The target is ureidoglycolate hydrolase from Alphaproteobacteria.

Target sequence: MTSGHGIEIETLTPEAFAPFGRVFHPHEIPDFDLPTKSVHRFPWQCDGPLILQLISFKPQPFKVHKIERHFHVTESRMHIGGSPTVIVVSEPAEEVPTPAKLRAFRLDRQGIMFKLGTWHAVDAYPLGNEPGLFLFLSDKETQSELFDNPVAEPKRSIIRTYDENPPEILVD

Starting nanobody binder, numbered sequentially rather than by an antibody scheme: EVQLVESGGGLVQTGDSLRLSCAASGSLDGVEIMAWFRQAPGKQRELVARVTIGGPIWYADFAKVRFTISRDTAKQTVYLQMSSLRPEDTAVYYCAVRKWDLSYWGQGTQVTVSS

This is the structural model for those sequences.
Amino acid sequence: MTSGHGIEIETLTPEAFAPFGRVFHPHEIPDFDLPTKSVHRFPWQCDGPLILQLISFKPQPFKVHKIERHFHVTESRMHIGGSPTVIVVSEPAEEVPTPAKLRAFRLDRQGIMFKLGTWHAVDAYPLGNEPGLFLFLSDKETQSELFDNPVAEPKRSIIRTYDENPPEILVD
Amino acid sequence: EVQLVESGGGLVQTGDSLRLSCAASGSLDGVEIMAWFRQAPGKQRELVARVTIGGPIWYADFAKVRFTISRDTAKQTVYLQMSSLRPEDTAVYYCAVRKWDLSYWGQGTQVTVSS
């Protein structure tokens, strides 16, 4: 008998990711189609100064301990190097997602943009011995509440912890 | 889900005008672009014109002078007015909509321009 609510890793496609956000992928309908290039726009939502970060996610156990959501930026992450890396997400909702509502996607030189309020694991999970390297776009105030000047009750984010039996990502 | 139905295609002569219509059904919440494409025999599908919701219209170079895209928001309909038609305009014309990160396509309507 299976262990219950293990999270299977899915292939990242615009269709599969649509409840959570957008995939940086050439649209079938480009914004502009010029002789030497096609242009595909992904409008960000952000109400404050932006910050571009480079984040190296270290190899770690495939267990989801903390999950968060942000309300002031459509946070974006682009995998640019190192091990293919798994992200864990759930649809925007007021309640903390149960483990059954969590979905996992493999990113390998792919990127995404979350909807406002999309639940996502605080960490990402490399599938190899090297870290997963990401360009990471957010807003300065959200990052300040979490890192620079951490506060007990962030105003721009919600963070929750899975106390016992953190959901596990199923890896072959 | 968005469903699209094109109409107005047919056989015409060089120099004629033709108006294509695309009726959209379903929720248009989150629609970013409404567009016309065409695909001639043996060629890749190409963007003819598109309108960004609340924003600018864009035309491919071959369409700028002779074609006009427009919308009727009350009827959820997109139009392509084609004038001064030429044999090289012969193609299947497709209506398409981009809603967030997903695209929806009609079945296409054939336009044939004889000399």

All structures and binding effects here come from computation, not measurement.

## Candidate 1

Q: Binder Ala96, in CDR3, rests against target Ile29. Does Ala96Asp undermine the starting design, our baseline?

A: Yes, predicted binding falls sharply. No reliable pose emerges, probably because burying a charge beside a hydrophobic side chain is costly.

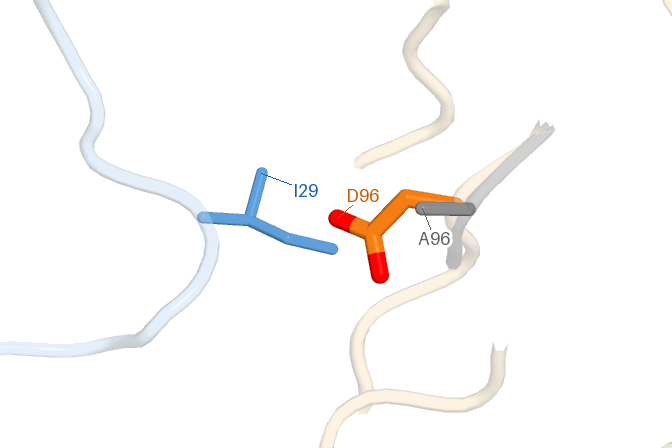
Ala96Asp overlaid on the baseline pose near target Ile29, with the old side chain gray, the new orange and target residues blue. Dashes in these pictures mark polar contacts in a single prediction; the text counts only contacts that most of the models share.

## Candidate 2

Q: Binder Arg50, in CDR2, hydrogen-bonds to the backbone of target Asp31. Does Arg50Tyr tighten or loosen the modelled complex?

A: It loosens the modelled complex, leaving the binder's placement uncertain. Tyrosine's rigid ring may be unable to reproduce arginine's bond.

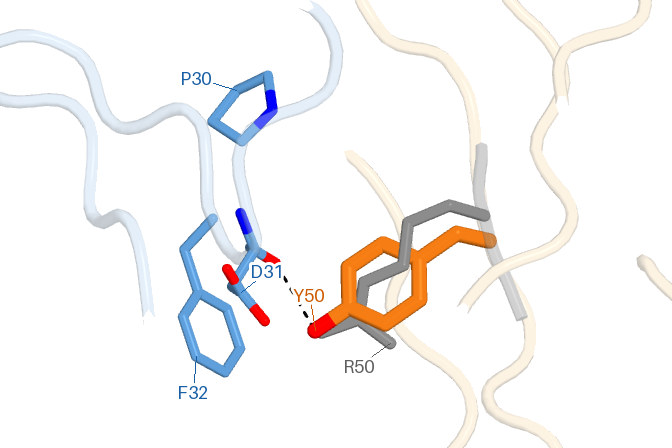
Arg50Tyr beside target Pro30, Asp31 and Phe32.

## Candidate 3

Q: In CDR3, binder Arg98 hydrogen-bonds to target His27 and the Ile29 backbone and salt-bridges Asp31, while binder Leu102 touches target Pro14 and Glu15. Is Arg98Phe/Leu102Val likely to hurt the interaction?

A: Yes, it is predicted to hurt badly, and no dependable pose remains. Losing arginine's polar bonds is a plausible cause, though neither mutation is tested alone.

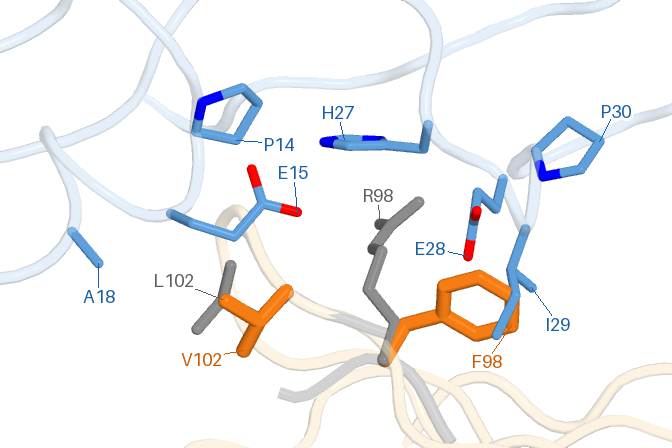
Arg98Phe/Leu102Val overlaid on the baseline pose near target Pro14, Glu15, His27 and Ile29.

## Candidate 4

Q: Binder Ile33, in CDR1, lies against target Asp31, and binder Val97, in CDR3, grazes target Ile29. Does Ile33Asn/Val97Ile enhance binding?

A: No, it greatly reduces predicted binding. The pose is unresolved, so lost packing at binder position 33 and crowding at 97 are only possibilities.

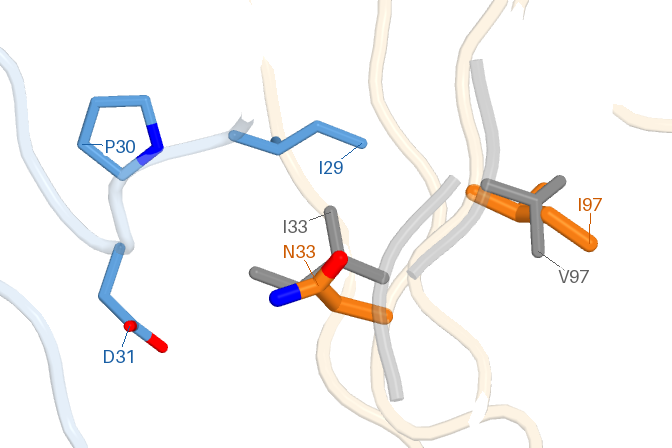
Ile33Asn/Val97Ile with target Ile29, Pro30 and Asp31.

## Candidate 5

Q: Binder Glu32, in CDR1, salt-bridges target Arg22, and binder Ser103, in CDR3, contacts target Glu28 and Ile29. Does Glu32Gln/Ser103Arg undermine the baseline?

A: Yes, severely, according to the model, which finds no convincing pose. Glutamine gives up the charge pair and arginine may be too bulky; either could contribute.

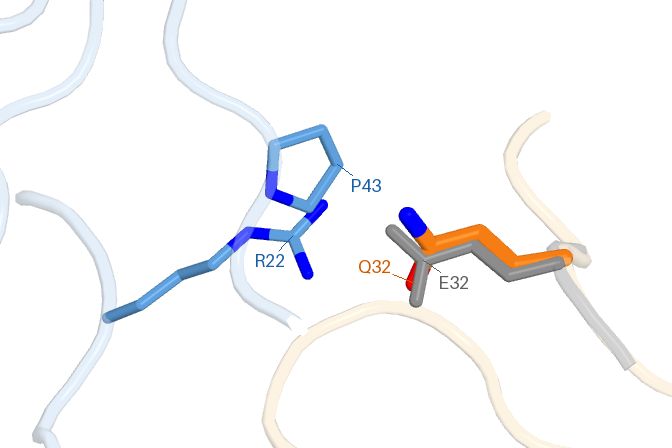
Glu32Gln overlaid on the baseline pose near target Arg22 and Pro43.

## Candidate 6

Q: Does Ser103Asn, changing only the binder serine beside target Glu28 and Ile29, tighten or loosen the complex?

A: It loosens the computed complex. New contacts cannot be assigned reliably, but space beside this target loop may be limited.

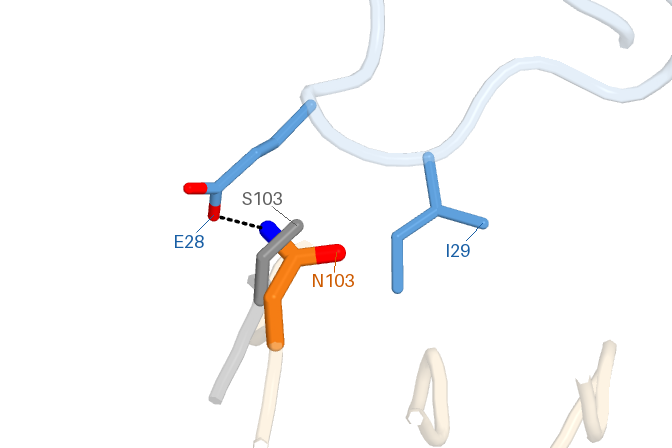
Ser103Asn beside target Glu28 and Ile29.

## Candidate 7

Q: Ala96Ile enlarges the binder's nonpolar side chain facing target Ile29. Is it likely to hurt the interaction?

A: Yes, the predicted loss is large, with no settled pose. Since aspartate also fares badly, size probably matters here as well as polarity.

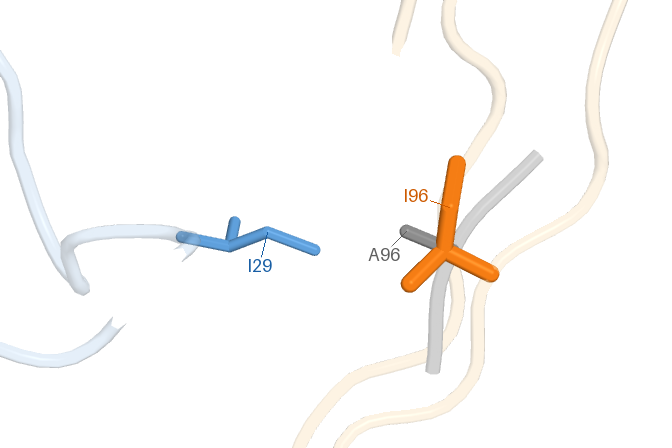
Ala96Ile beside target Ile29.

## Candidate 8

Q: Binder Ile57, in CDR2, has no consistent target contact, while the backbone of binder Trp100, in CDR3, hydrogen-bonds to target Arg22. Does Ile57Pro/Trp100Tyr enhance binding?

A: Yes, it enhances predicted binding, and both mutations enter the baseline. Tyrosine only brushes target Arg22 and His27, and proline makes no lasting contact. These contacts neither explain the gain nor show which mutation supplies it.

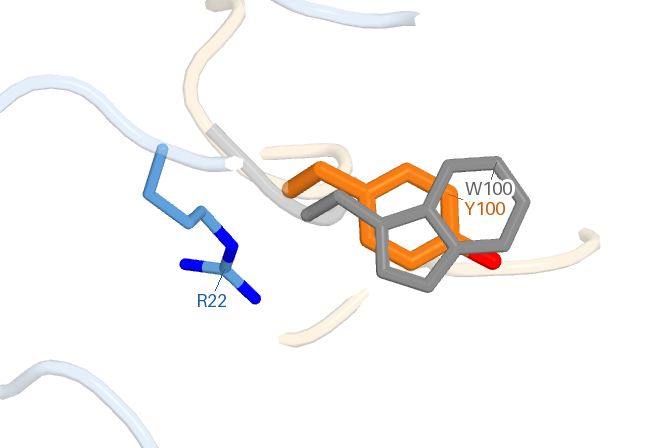
Trp100Tyr beside target Arg22.

## Candidate 9

Q: Binder Ile33 now touches target Ile29 and Asp31, and binder Leu102 touches target Glu15. Does Ile33Leu/Leu102Met undermine the new baseline?

A: Yes, it weakens predicted binding. The new leucine keeps both contacts, but methionine loses its hold. Binder Arg98 also loses its bond to target His27 and its packing against Ile29, and binder Asp101 its bond to the target Val23 backbone. Together, the mutations may shift CDR3.

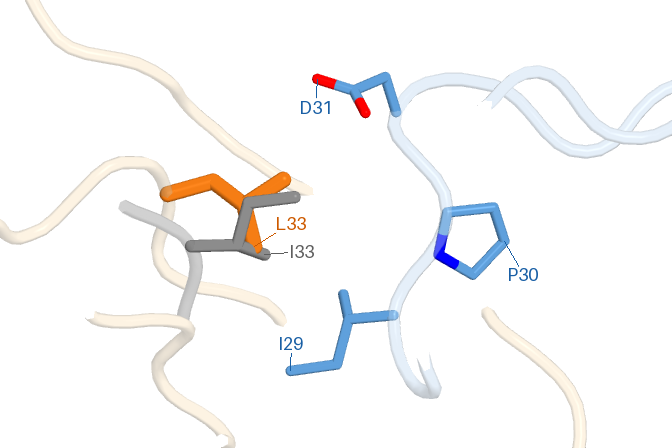
Ile33Leu with target Ile29, Pro30 and Asp31.

## Candidate 10

Q: Binder Pro56, in CDR2, makes no persistent target contact. Does Pro56Asp tighten or loosen the complex?

A: It tightens the modelled complex and joins the baseline. Aspartate has no stable target partner either, so the benefit may be indirect, through loop shape or overall charge.

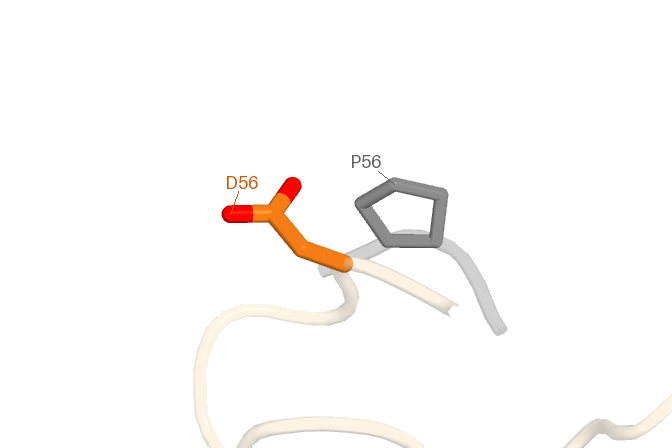
Pro56Asp, with no target residue near enough to draw.

## Candidate 11

Q: Binder Asp101, in CDR3, touches target Pro14, salt-bridges Arg22, and hydrogen-bonds to His27 and the Val23 backbone. Is Asp101Pro likely to hurt the interaction?

A: No, it is predicted to help greatly, and it is carried forward. Proline nestles against Pro14, Glu15 and Ala18 in a target helix. Binder Tyr100 now bonds to the target Val23 backbone and leans on His27. Target Ile29 gains contact with binder Ser103 but loses it with binder Ile33. Proline probably supplies a nonpolar surface while stiffening CDR3 in a shape that positions the tyrosine.

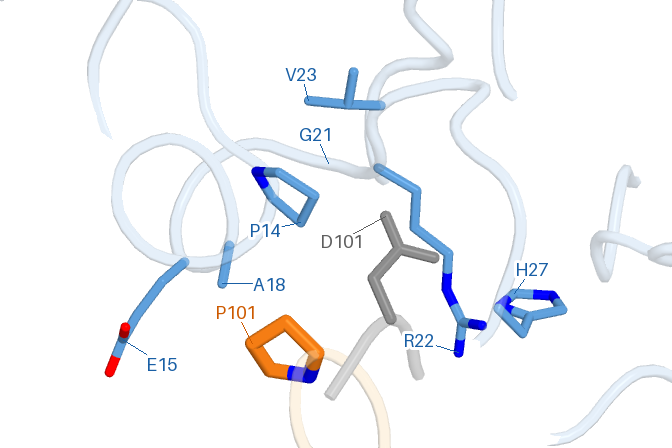
Asp101Pro with target Pro14, Glu15, Ala18, Arg22, Val23 and His27.

## Candidate 12

Q: Binder Ala96 sits against target Ile29, which binder Val97 only skims. Does Ala96Tyr/Val97Asn enhance binding?

A: No, predicted binding drops steeply. Tyrosine still meets target Ile29, but asparagine makes no regular contact. Despite some new contacts elsewhere, binder Arg98 loses both its packing and its hydrogen bond with target Ile29. The large ring may displace it, though asparagine could share responsibility.

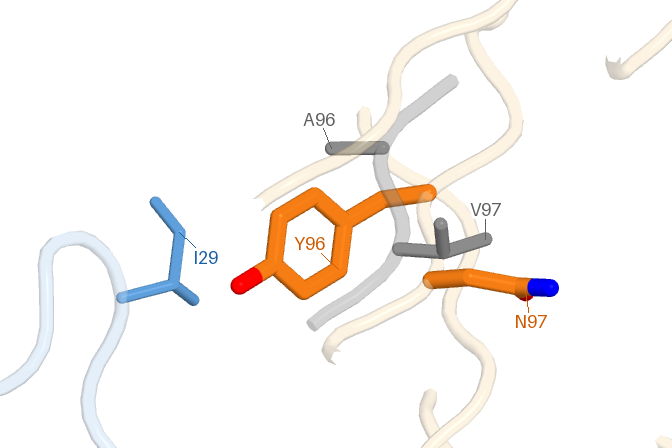
Ala96Tyr/Val97Asn beside target Ile29.

## Candidate 13

Q: Binder Tyr100 lies against target Arg22 and His27 and bonds to the Val23 backbone. Does Tyr100His undermine the baseline?

A: Yes, computed binding weakens. Histidine touches target Ala18 and Arg22 but lacks the hydrogen bond, and binder Pro101 loses target Pro14. The shorter side chain probably cannot reach the same backbone partner.

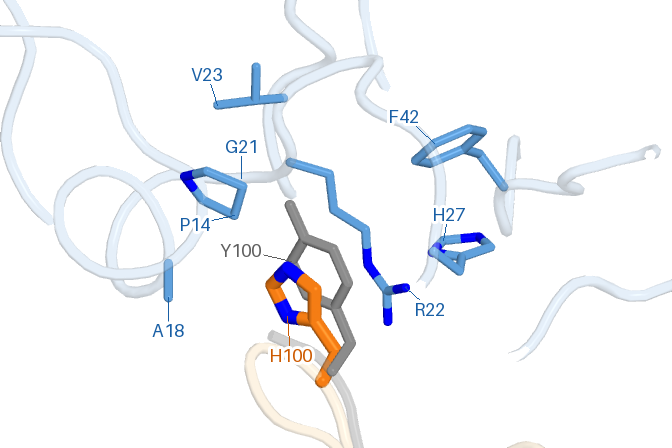
Tyr100His with target Ala18, Arg22, Val23 and His27.

## Candidate 14

Q: Binder Tyr100 bonds to target Val23, and binder Leu102 contacts target Glu15. Does Tyr100Phe/Leu102Gly tighten or loosen the complex?

A: It loosens the predicted complex. Phenylalanine meets target Ala18 and Arg22 without the hydrogen bond, glycine loses contact, and binder Pro101 and Ser103 lose some packing. Both the missing hydroxyl and a floppier loop could matter.

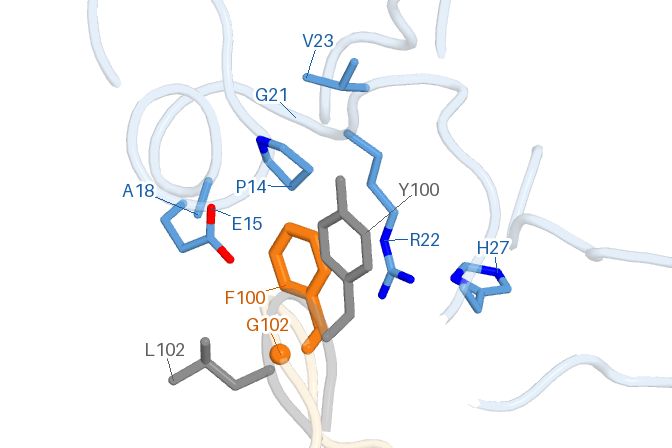
Tyr100Phe/Leu102Gly with target Glu15, Ala18, Arg22 and Val23.

## Candidate 15

Q: Tyr100Trp restores the binder's original residue where tyrosine engages target Arg22, Val23 and His27. Is it likely to hurt the interaction?

A: Yes, it is expected to hurt. Tryptophan spreads across target Pro14, Arg22, His27 and Phe42 but misses the Val23 bond. As with histidine and phenylalanine, ring packing apparently cannot replace tyrosine's hydroxyl.

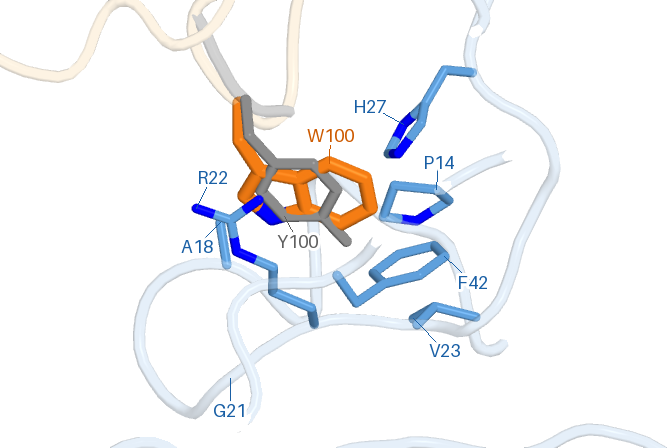
Tyr100Trp with target Pro14, Arg22, Val23, His27 and Phe42.

## Candidate 16

Q: Binder Arg98 engages target His27, Ile29 and Asp31, while binder Pro101 meets target Pro14, Glu15 and Ala18. Does Arg98Ile/Pro101Val enhance binding?

A: No, predicted binding is far weaker, and no trustworthy pose appears. Losing arginine's polar bonds, proline's rigidity or both could account for this.

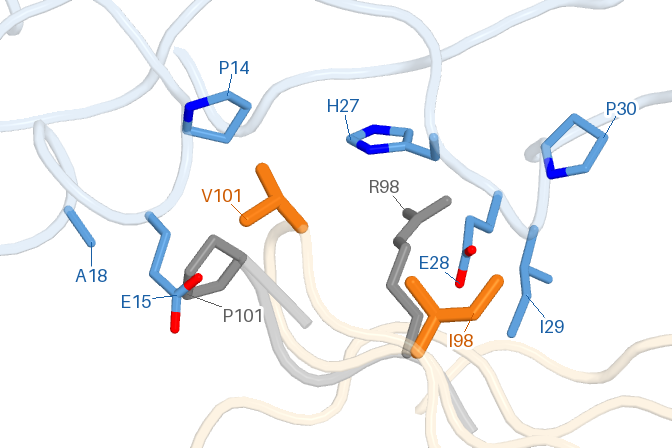
Arg98Ile/Pro101Val overlaid on the baseline pose near target Pro14, Glu15, Ala18, His27 and Ile29.

## What the predictions favor

The best design carries Pro56Asp/Ile57Pro/Trp100Tyr/Asp101Pro and is predicted to bind far better than the start.

Final sequence: EVQLVESGGGLVQTGDSLRLSCAASGSLDGVEIMAWFRQAPGKQRELVARVTIGGDPWYADFAKVRFTISRDTAKQTVYLQMSSLRPEDTAVYYCAVRKYPLSYWGQGTQVTVSS

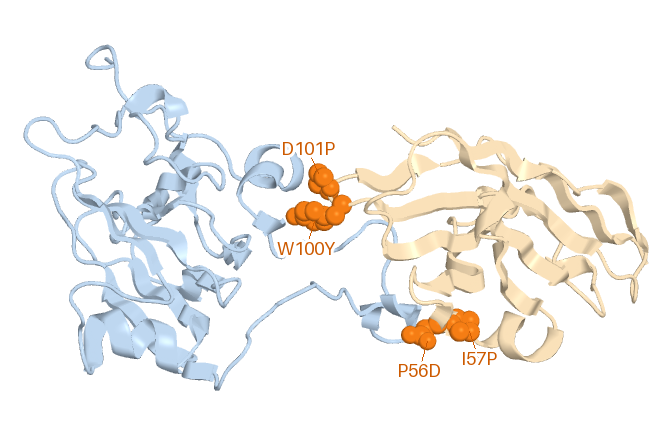
The final complex, with the target pale blue, the binder pale orange and the mutated side chains as orange spheres.

The predictions favor a CDR3 that pairs binder Pro101, against the target helix, with binder Tyr100, whose hydroxyl appears to reach the strand backbone at target Val23. Along the target loop around Ile29, they favor small side chains at binder positions 96 and 103, and an arginine at 98 that bonds to the loop's backbone and pairs with target Asp31.

Around this core, the best design keeps binder Glu32 opposite target Arg22, binder Ile33 and Arg50 at target Asp31, and binder Leu102 against target Glu15. Binder Phe37, Leu47, Trp58 and Trp105 also make contacts but are never varied. Binder Asp56 seems to help indirectly, while Pro57's own contribution is unknown.

The models argue against bulk or charge at binder position 96, larger residues at 103, nonpolar replacements for Arg98 (tested only alongside other mutations), and rings at 100 that give up the hydrogen bond to the target backbone.